# Fitting an antibody to a helical face of Cas2

One lysine on a helix of the target, CRISPR-associated endoribonuclease Cas2 1 from Francisella tularensis subsp. novicida, meets both chains of our antibody Fv.

Target sequence: MQLRKEYLIAYDIEDNKTRTIIYKQLLAYGLKAVQKSVFWGYVSIAELNAIKRLFDSSLTISDKVFITRVNMHEQKLDYSFGYDDKTFKDWDEYGHI

Starting design: VH: QVQLVQSGAEVKKPGASVKVSCKGSGYTYTFYLIHWVRQAPGQRLEWIGEIFSVPNVAKYNQKFKGRVTLTVDISASTAYMELSSLRSEDTAVYYCARVVPSDTDEIWGQGTLVTVSS VL: DVVMTQSPLSLPVTPGEPASISCRSSQSLIFDGRDNLLNWYLQKPGQSPQLLIYGASSRASGVPDRFSGSGSGTDFTLKISRVEAEDVGVYYCMQDLVIPYTFGQGTKVEIK

Structure prediction before any mutation:
Amino acid sequence: MQLRKEYLIAYDIEDNKTRTIIYKQLLAYGLKAVQKSVFWGYVSIAELNAIKRLFDSSLTISDKVFITRVNMHEQKLDYSFGYDDKTFKDWDEYGHI
Amino acid sequence: QVQLVQSGAEVKKPGASVKVSCKGSGYTYTFYLIHWVRQAPGQRLEWIGEIFSVPNVAKYNQKFKGRVTLTVDISASTAYMELSSLRSEDTAVYYCARVVPSDTDEIWGQGTLVTVSS
Amino acid sequence: DVVMTQSPLSLPVTPGEPASISCRSSQSLIFDGRDNLLNWYLQKPGQSPQLLIYGASSRASGVPDRFSGSGSGTDFTLKISRVEAEDVGVYYCMQDLVIPYTFGQGTKVEIK
Repeated sequence: MQLRKEYLIAYDIEDNKTRTIIYKQLLAYGLKAVQKSVFWGYVSIAELNAIKRLFDSSLTISDKVFITRVNMHEQKLDYSFGYDDKTFKDWDEYGHI
Repeated sequence: QVQLVQSGAEVKKPGASVKVSCKGSGYTYTFYLIHWVRQAPGQRLEWIGEIFSVPNVAKYNQKFKGRVTLTVDISASTAYMELSSLRSEDTAVYYCARVVPSDTDEIWGQGTLVTVSS
Repeated sequence: DVVMTQSPLSLPVTPGEPASISCRSSQSLIFDGRDNLLNWYLQKPGQSPQLLIYGASSRASGVPDRFSGSGSGTDFTLKISRVEAEDVGVYYCMQDLVIPYTFGQGTKVEIK
């Protein structure tokens, strides 16, 4: 069993078919789309490495992506607008297992 | 030369199962999406489901709920569709199609005729 | 399910002349406020379908520029500026926004 860590992924992809496929593939990892081209959720190190390879193989010089560790589940955001209070919570159980 | 080669035609009786294979040749990608689509005689194309090679997750048309299973053997570059509890209305040509995120080209297999008759 | 409706269902054409095929969806195909998840396929006689247009207006690799797609939301059009003999077959629109993904009835294009 691999430990999962919390990440934020944001990208700017020009080609609409590539962008659509990437979107659907990130959903398949169990990540949430929280804004246009912004994903949040939990993945293992193995899944994260697979996502990095996906981007390396799929994106062109004109595209951009970053992935960063975050702690938005436990910490108050410094600011938010237009988000539900539960957007960055673990969905499988309120508060925790 | 990139190709998807599907397994040969099958004749089945009602209640049986069929497993259609879809093998990629010419090169190997790690990340791809396989769609399965069928075309019954005189009817439009019908989407069955899709499977990502990584993270190996399938989604299905609920019309086939519980009867279809999609799998991928990445090392063999081969996708499989298994359809169980066959009925006469399952008679169709079954296609696989592959999409790769790095290449927007969509490659289709040649089709596999499945005939279900008593 | 999202219903895809094509018009016309049969389209006899003269080579060198333009052709136009309409596709309408029962709900908007706009994805994430910007992309239209509408595809066009050609199935030539005896062959597998082949992708012509994705995202309503983007040509797939190797597709001649005489093919163009347009439209947004629920109404879409495929145009062939000058039909050639190799363009005969059945054209399908397809939405890949909402599972199950669905196809139109098909438009059979044939030479007069």

All structures and binding effects here are predictions, not experimental findings. Numbering is sequential along each chain. Binder residues are marked heavy or light; unmarked ones, like that lysine, K24, are the target's. Each variant is built on and compared with the best design so far, the reference.

## Heavy CDR-H2 and the helix end

Problem: Determine whether heavy P55V retains, exceeds, or falls short of the reference's predicted binding.

Solution: It falls short. The proline packs against A28 and Y29, whereas the valine variant cannot be placed reliably. Proline's rigid ring may hold the loop in shape.

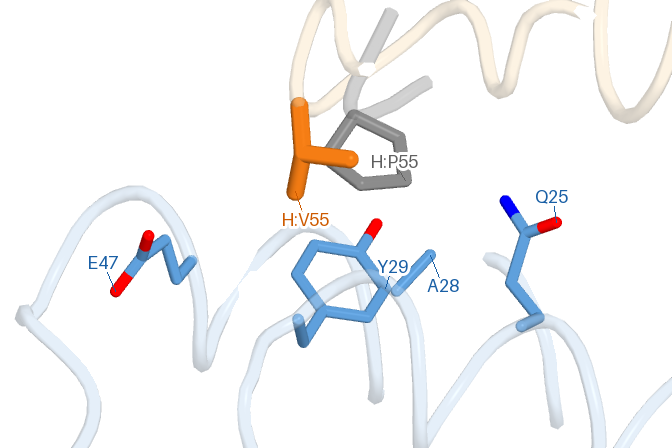
Heavy P55V near Q25, A28, Y29 and E47, with the old side chain gray, the new orange and target residues blue. Dashes in these pictures mark polar contacts in a single prediction; the description keeps to bonds found in a majority of the models.

Problem: Can you tell whether heavy F52N with light R34N makes a weaker binder?

Solution: Yes, weaker in the prediction. Heavy F52 lies against K24, Q25 and A28, while light R34 touches R19 and hydrogen-bonds to S37. With two swaps and no dependable structure, we cannot separate their effects.

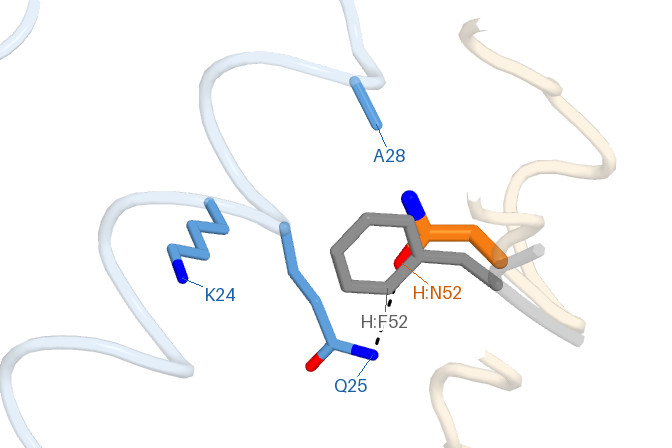
Heavy F52N beside K24, Q25 and A28.

## The light chain and heavy CDR-H3

Problem: Does light Y54E with light Y101G give better affinity than the reference has?

Solution: No, predicted affinity is about equal, so neither is kept. Light position 54 trades a hydrogen bond to D15 and packing against N16 for a salt bridge with K17. The glycine gives up a hydrogen bond to K24. Gains and losses may cancel.

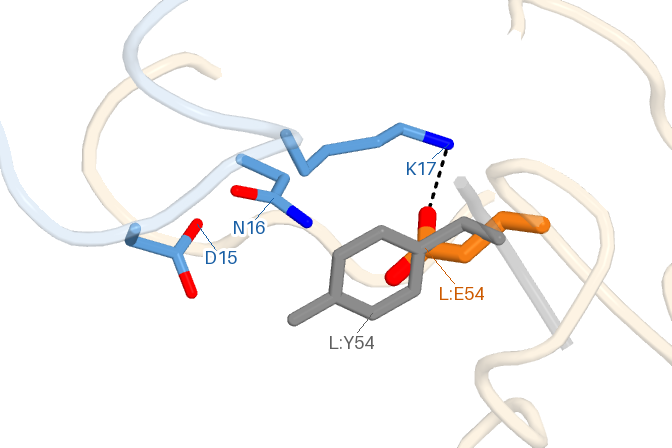
Light Y54E beside D15, N16 and K17.

Problem: I'm curious: do heavy P55V and heavy P101Y leave the target bound more firmly?

Solution: No, less firmly, as modelled, and with no trustworthy placement. Heavy P101 normally nestles against I21 and L54, its backbone bonded to T18. Tyrosine might crowd that spot, but heavy P55V is already unfavorable alone.

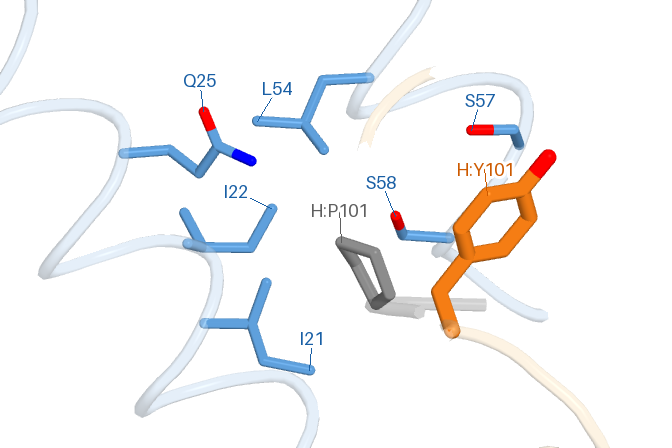
Heavy P101Y among I21, I22, Q25, L54, S57 and S58.

Problem: Decide whether light L37Q retains, exceeds, or falls short of the reference's binding.

Solution: It is predicted to retain it, and the reference stays. Packing against T20 becomes a hydrogen bond. Threonine offers both a methyl and a hydroxyl, which may explain why either partner suits it.

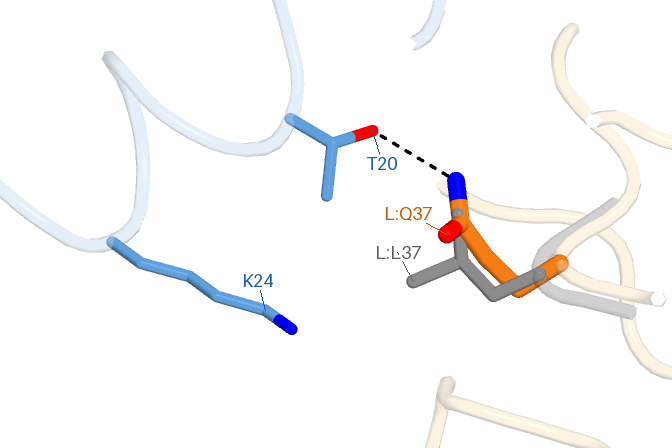
Light L37Q near T20 and K24.

## Around target R19

Problem: Would heavy V100D, heavy S102T and light R34Y together make a weaker binder?

Solution: Not weaker, just equivalent by prediction, and none carries forward. The tyrosine replaces a like-charge pairing with a hydrogen bond to R19, and heavy T102 settles against S57 and S58. Heavy position 100 still only grazes I21. Losses elsewhere, including heavy E106's salt bridge to K17, may offset the gains.

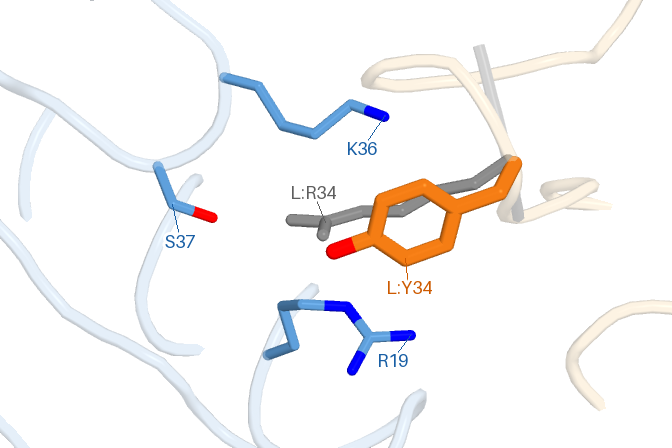
Light R34Y beside R19, K36 and S37.

Problem: Does light R34N alone give better affinity?

Solution: No, computed affinity is about equal, so the arginine stays. Asparagine removes the positive charge beside R19 but makes no lasting contact. This suggests that the earlier paired loss comes from heavy F52N, alone or in combination.

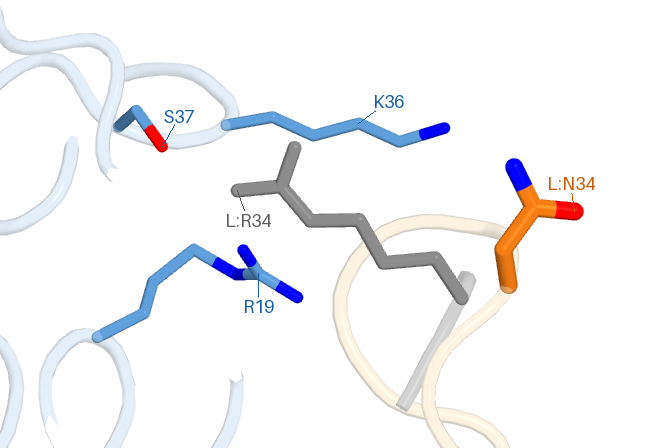
Light R34N beside R19, K36 and S37.

Problem: What do you think: does heavy F52L with light R34E hold the target more firmly?

Solution: No, less firmly in the model, with no reliable bound arrangement. Glutamate should complement R19, while leucine may poorly replace the flat ring against K24, Q25 and A28. Neither swap is isolated here.

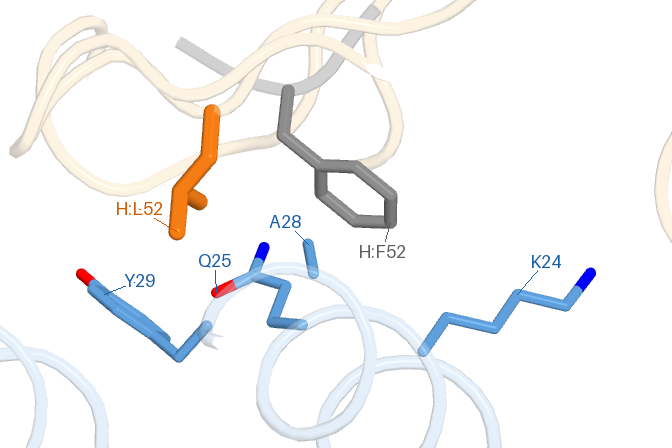
Heavy F52L near K24, Q25, A28 and Y29.

Problem: Determine whether combining heavy P55G, heavy T104D and light R34D retains, exceeds, or falls short of the reference's binding.

Solution: It is predicted to fall short. The aspartates replace neighbors of K17 and R19, but no credible structure emerges to show salt bridges. Glycine may loosen the loop at A28 and Y29, consistent with the other variants lacking that proline.

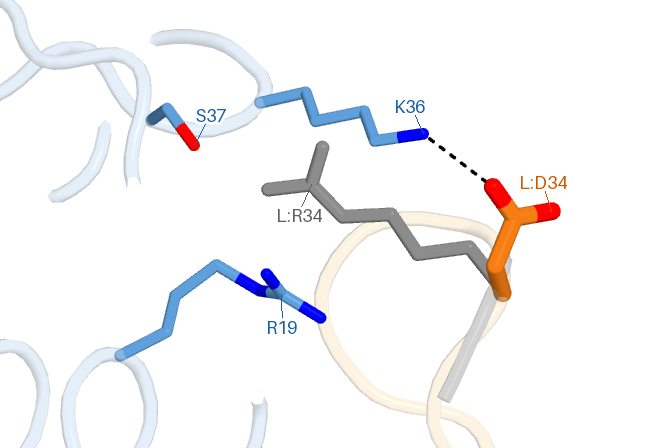
Light R34D beside R19, K36 and S37.

## Around target A28 and Y29

Problem: Might you tell me whether heavy F31H with light F31L makes a weaker binder?

Solution: Not weaker; far stronger, in fact, by prediction, and this becomes the reference. Heavy F31 rests on R53 and L54, whereas histidine touches Q25, A50 and L54 and hydrogen-bonds to Y29. Its polar ring plausibly suits this partly polar patch. Light L31 keeps the Y23 contact and adds T20, so either swap could contribute.

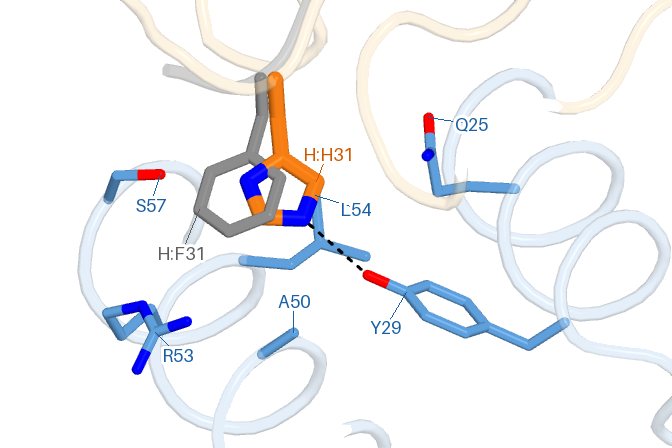
Heavy F31H among Q25, Y29, A50, R53, L54 and S57.

Problem: Do heavy N56G, heavy V57T and heavy V100A give better affinity than the reference has?

Solution: Yes, better predicted affinity, and all three carry forward. Threonine, shaped like valine, keeps the packing against A28 and adds a hydrogen bond to its backbone. Before and after, heavy position 56 has no persistent contact and heavy position 100 just brushes I21. The new bond is a plausible cause, though not an isolated one.

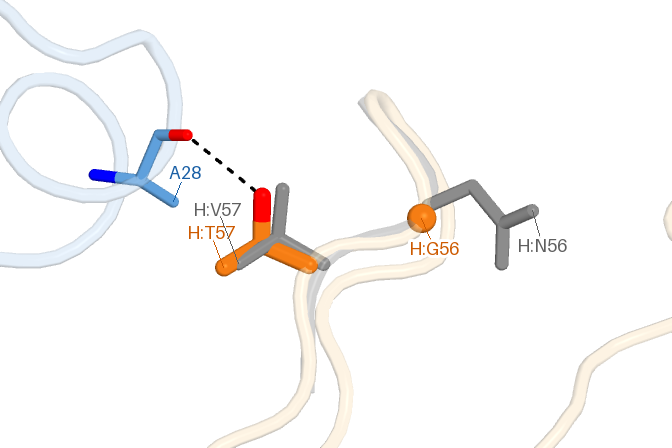
Heavy V57T and heavy N56G near A28.

Problem: I'd welcome your view: does heavy H31F leave the target bound more firmly?

Solution: No, less firmly, as computed, so histidine stays. Phenylalanine regains R53 but loses Q25 and Y29, hydrogen bond included. This lone swap supports a contribution from histidine itself, probably through its polar ring.

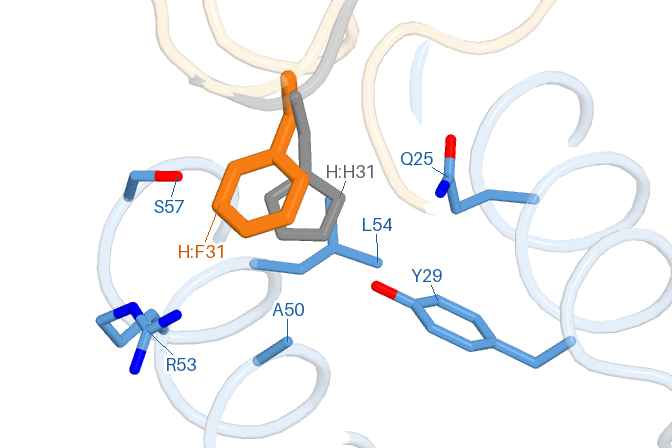
Heavy H31F among Q25, Y29, A50, R53, L54 and S57.

## Light CDR-L2 and the helix start

Problem: Work out whether light G55L retains, exceeds, or falls short of the reference's binding.

Solution: It retains it in the model and is not adopted. Glycine hardly reaches N16, while leucine lies against N16, K17 and T20. However, light L37 loses T20 and light D32 loses Y23, so the bulk may merely redistribute packing.

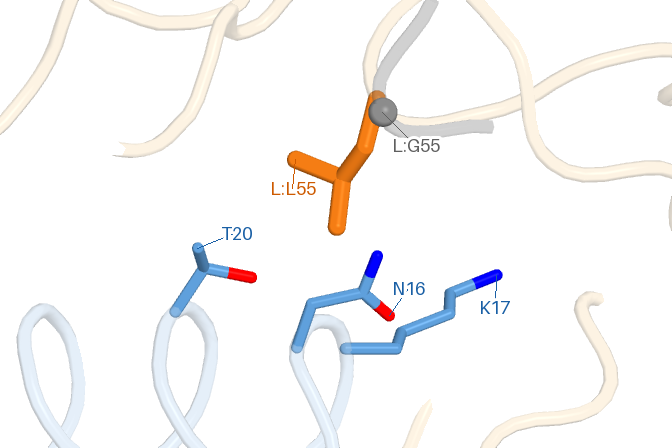
Light G55L beside N16, K17 and T20.

Problem: Can you say whether light G55S makes a weaker binder?

Solution: Not weaker; slightly stronger by prediction, and it becomes the reference. Serine only skims N16, as glycine does, so the contacts do not explain the gain.

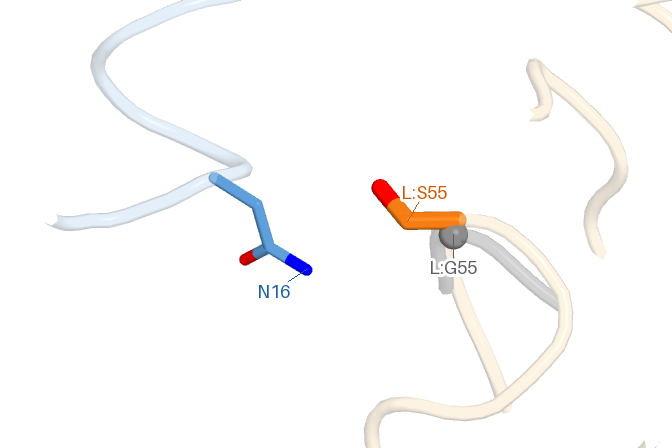
Light G55S beside N16.

## The whole interface

The best design carries heavy F31H, N56G, V57T and V100A with light F31L and G55S. It is predicted to bind far better than the start.

Final design: VH: QVQLVQSGAEVKKPGASVKVSCKGSGYTYTHYLIHWVRQAPGQRLEWIGEIFSVPGTAKYNQKFKGRVTLTVDISASTAYMELSSLRSEDTAVYYCARVAPSDTDEIWGQGTLVTVSS VL: DVVMTQSPLSLPVTPGEPASISCRSSQSLILDGRDNLLNWYLQKPGQSPQLLIYSASSRASGVPDRFSGSGSGTDFTLKISRVEAEDVGVYYCMQDLVIPYTFGQGTKVEIK

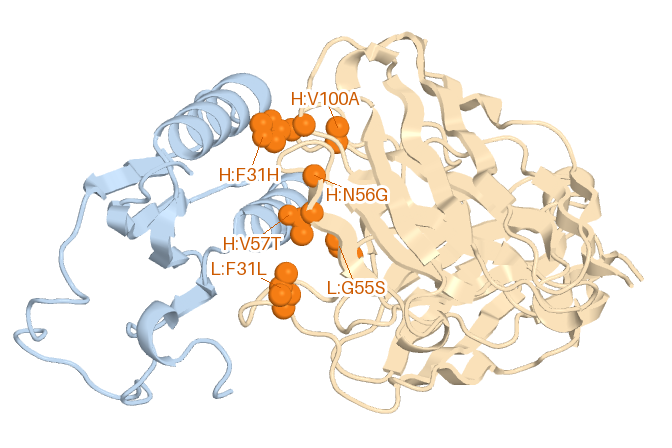
The final complex, target pale blue and binder pale orange, with side chains that differ from the start as orange spheres.

What does this target want? The predictions favor a ring that can hydrogen-bond to Y29 at heavy 31, proline at heavy 55, and probably an aromatic at heavy 52. Threonine at heavy 57 and leucine at light 31 belong to favored combinations, and serine has a slight edge at light 55.

In the final model, nonpolar heavy V99 and heavy P101 cover I21, while acidic heavy E106, light D35 and light D96 pair with K17, R19 and K24, respectively.

The predictions argue against phenylalanine at heavy 31 and against disturbing heavy F52 or heavy P55. Simply removing the charge at light 34 or adding leucine's bulk at light 55 brings no expected gain.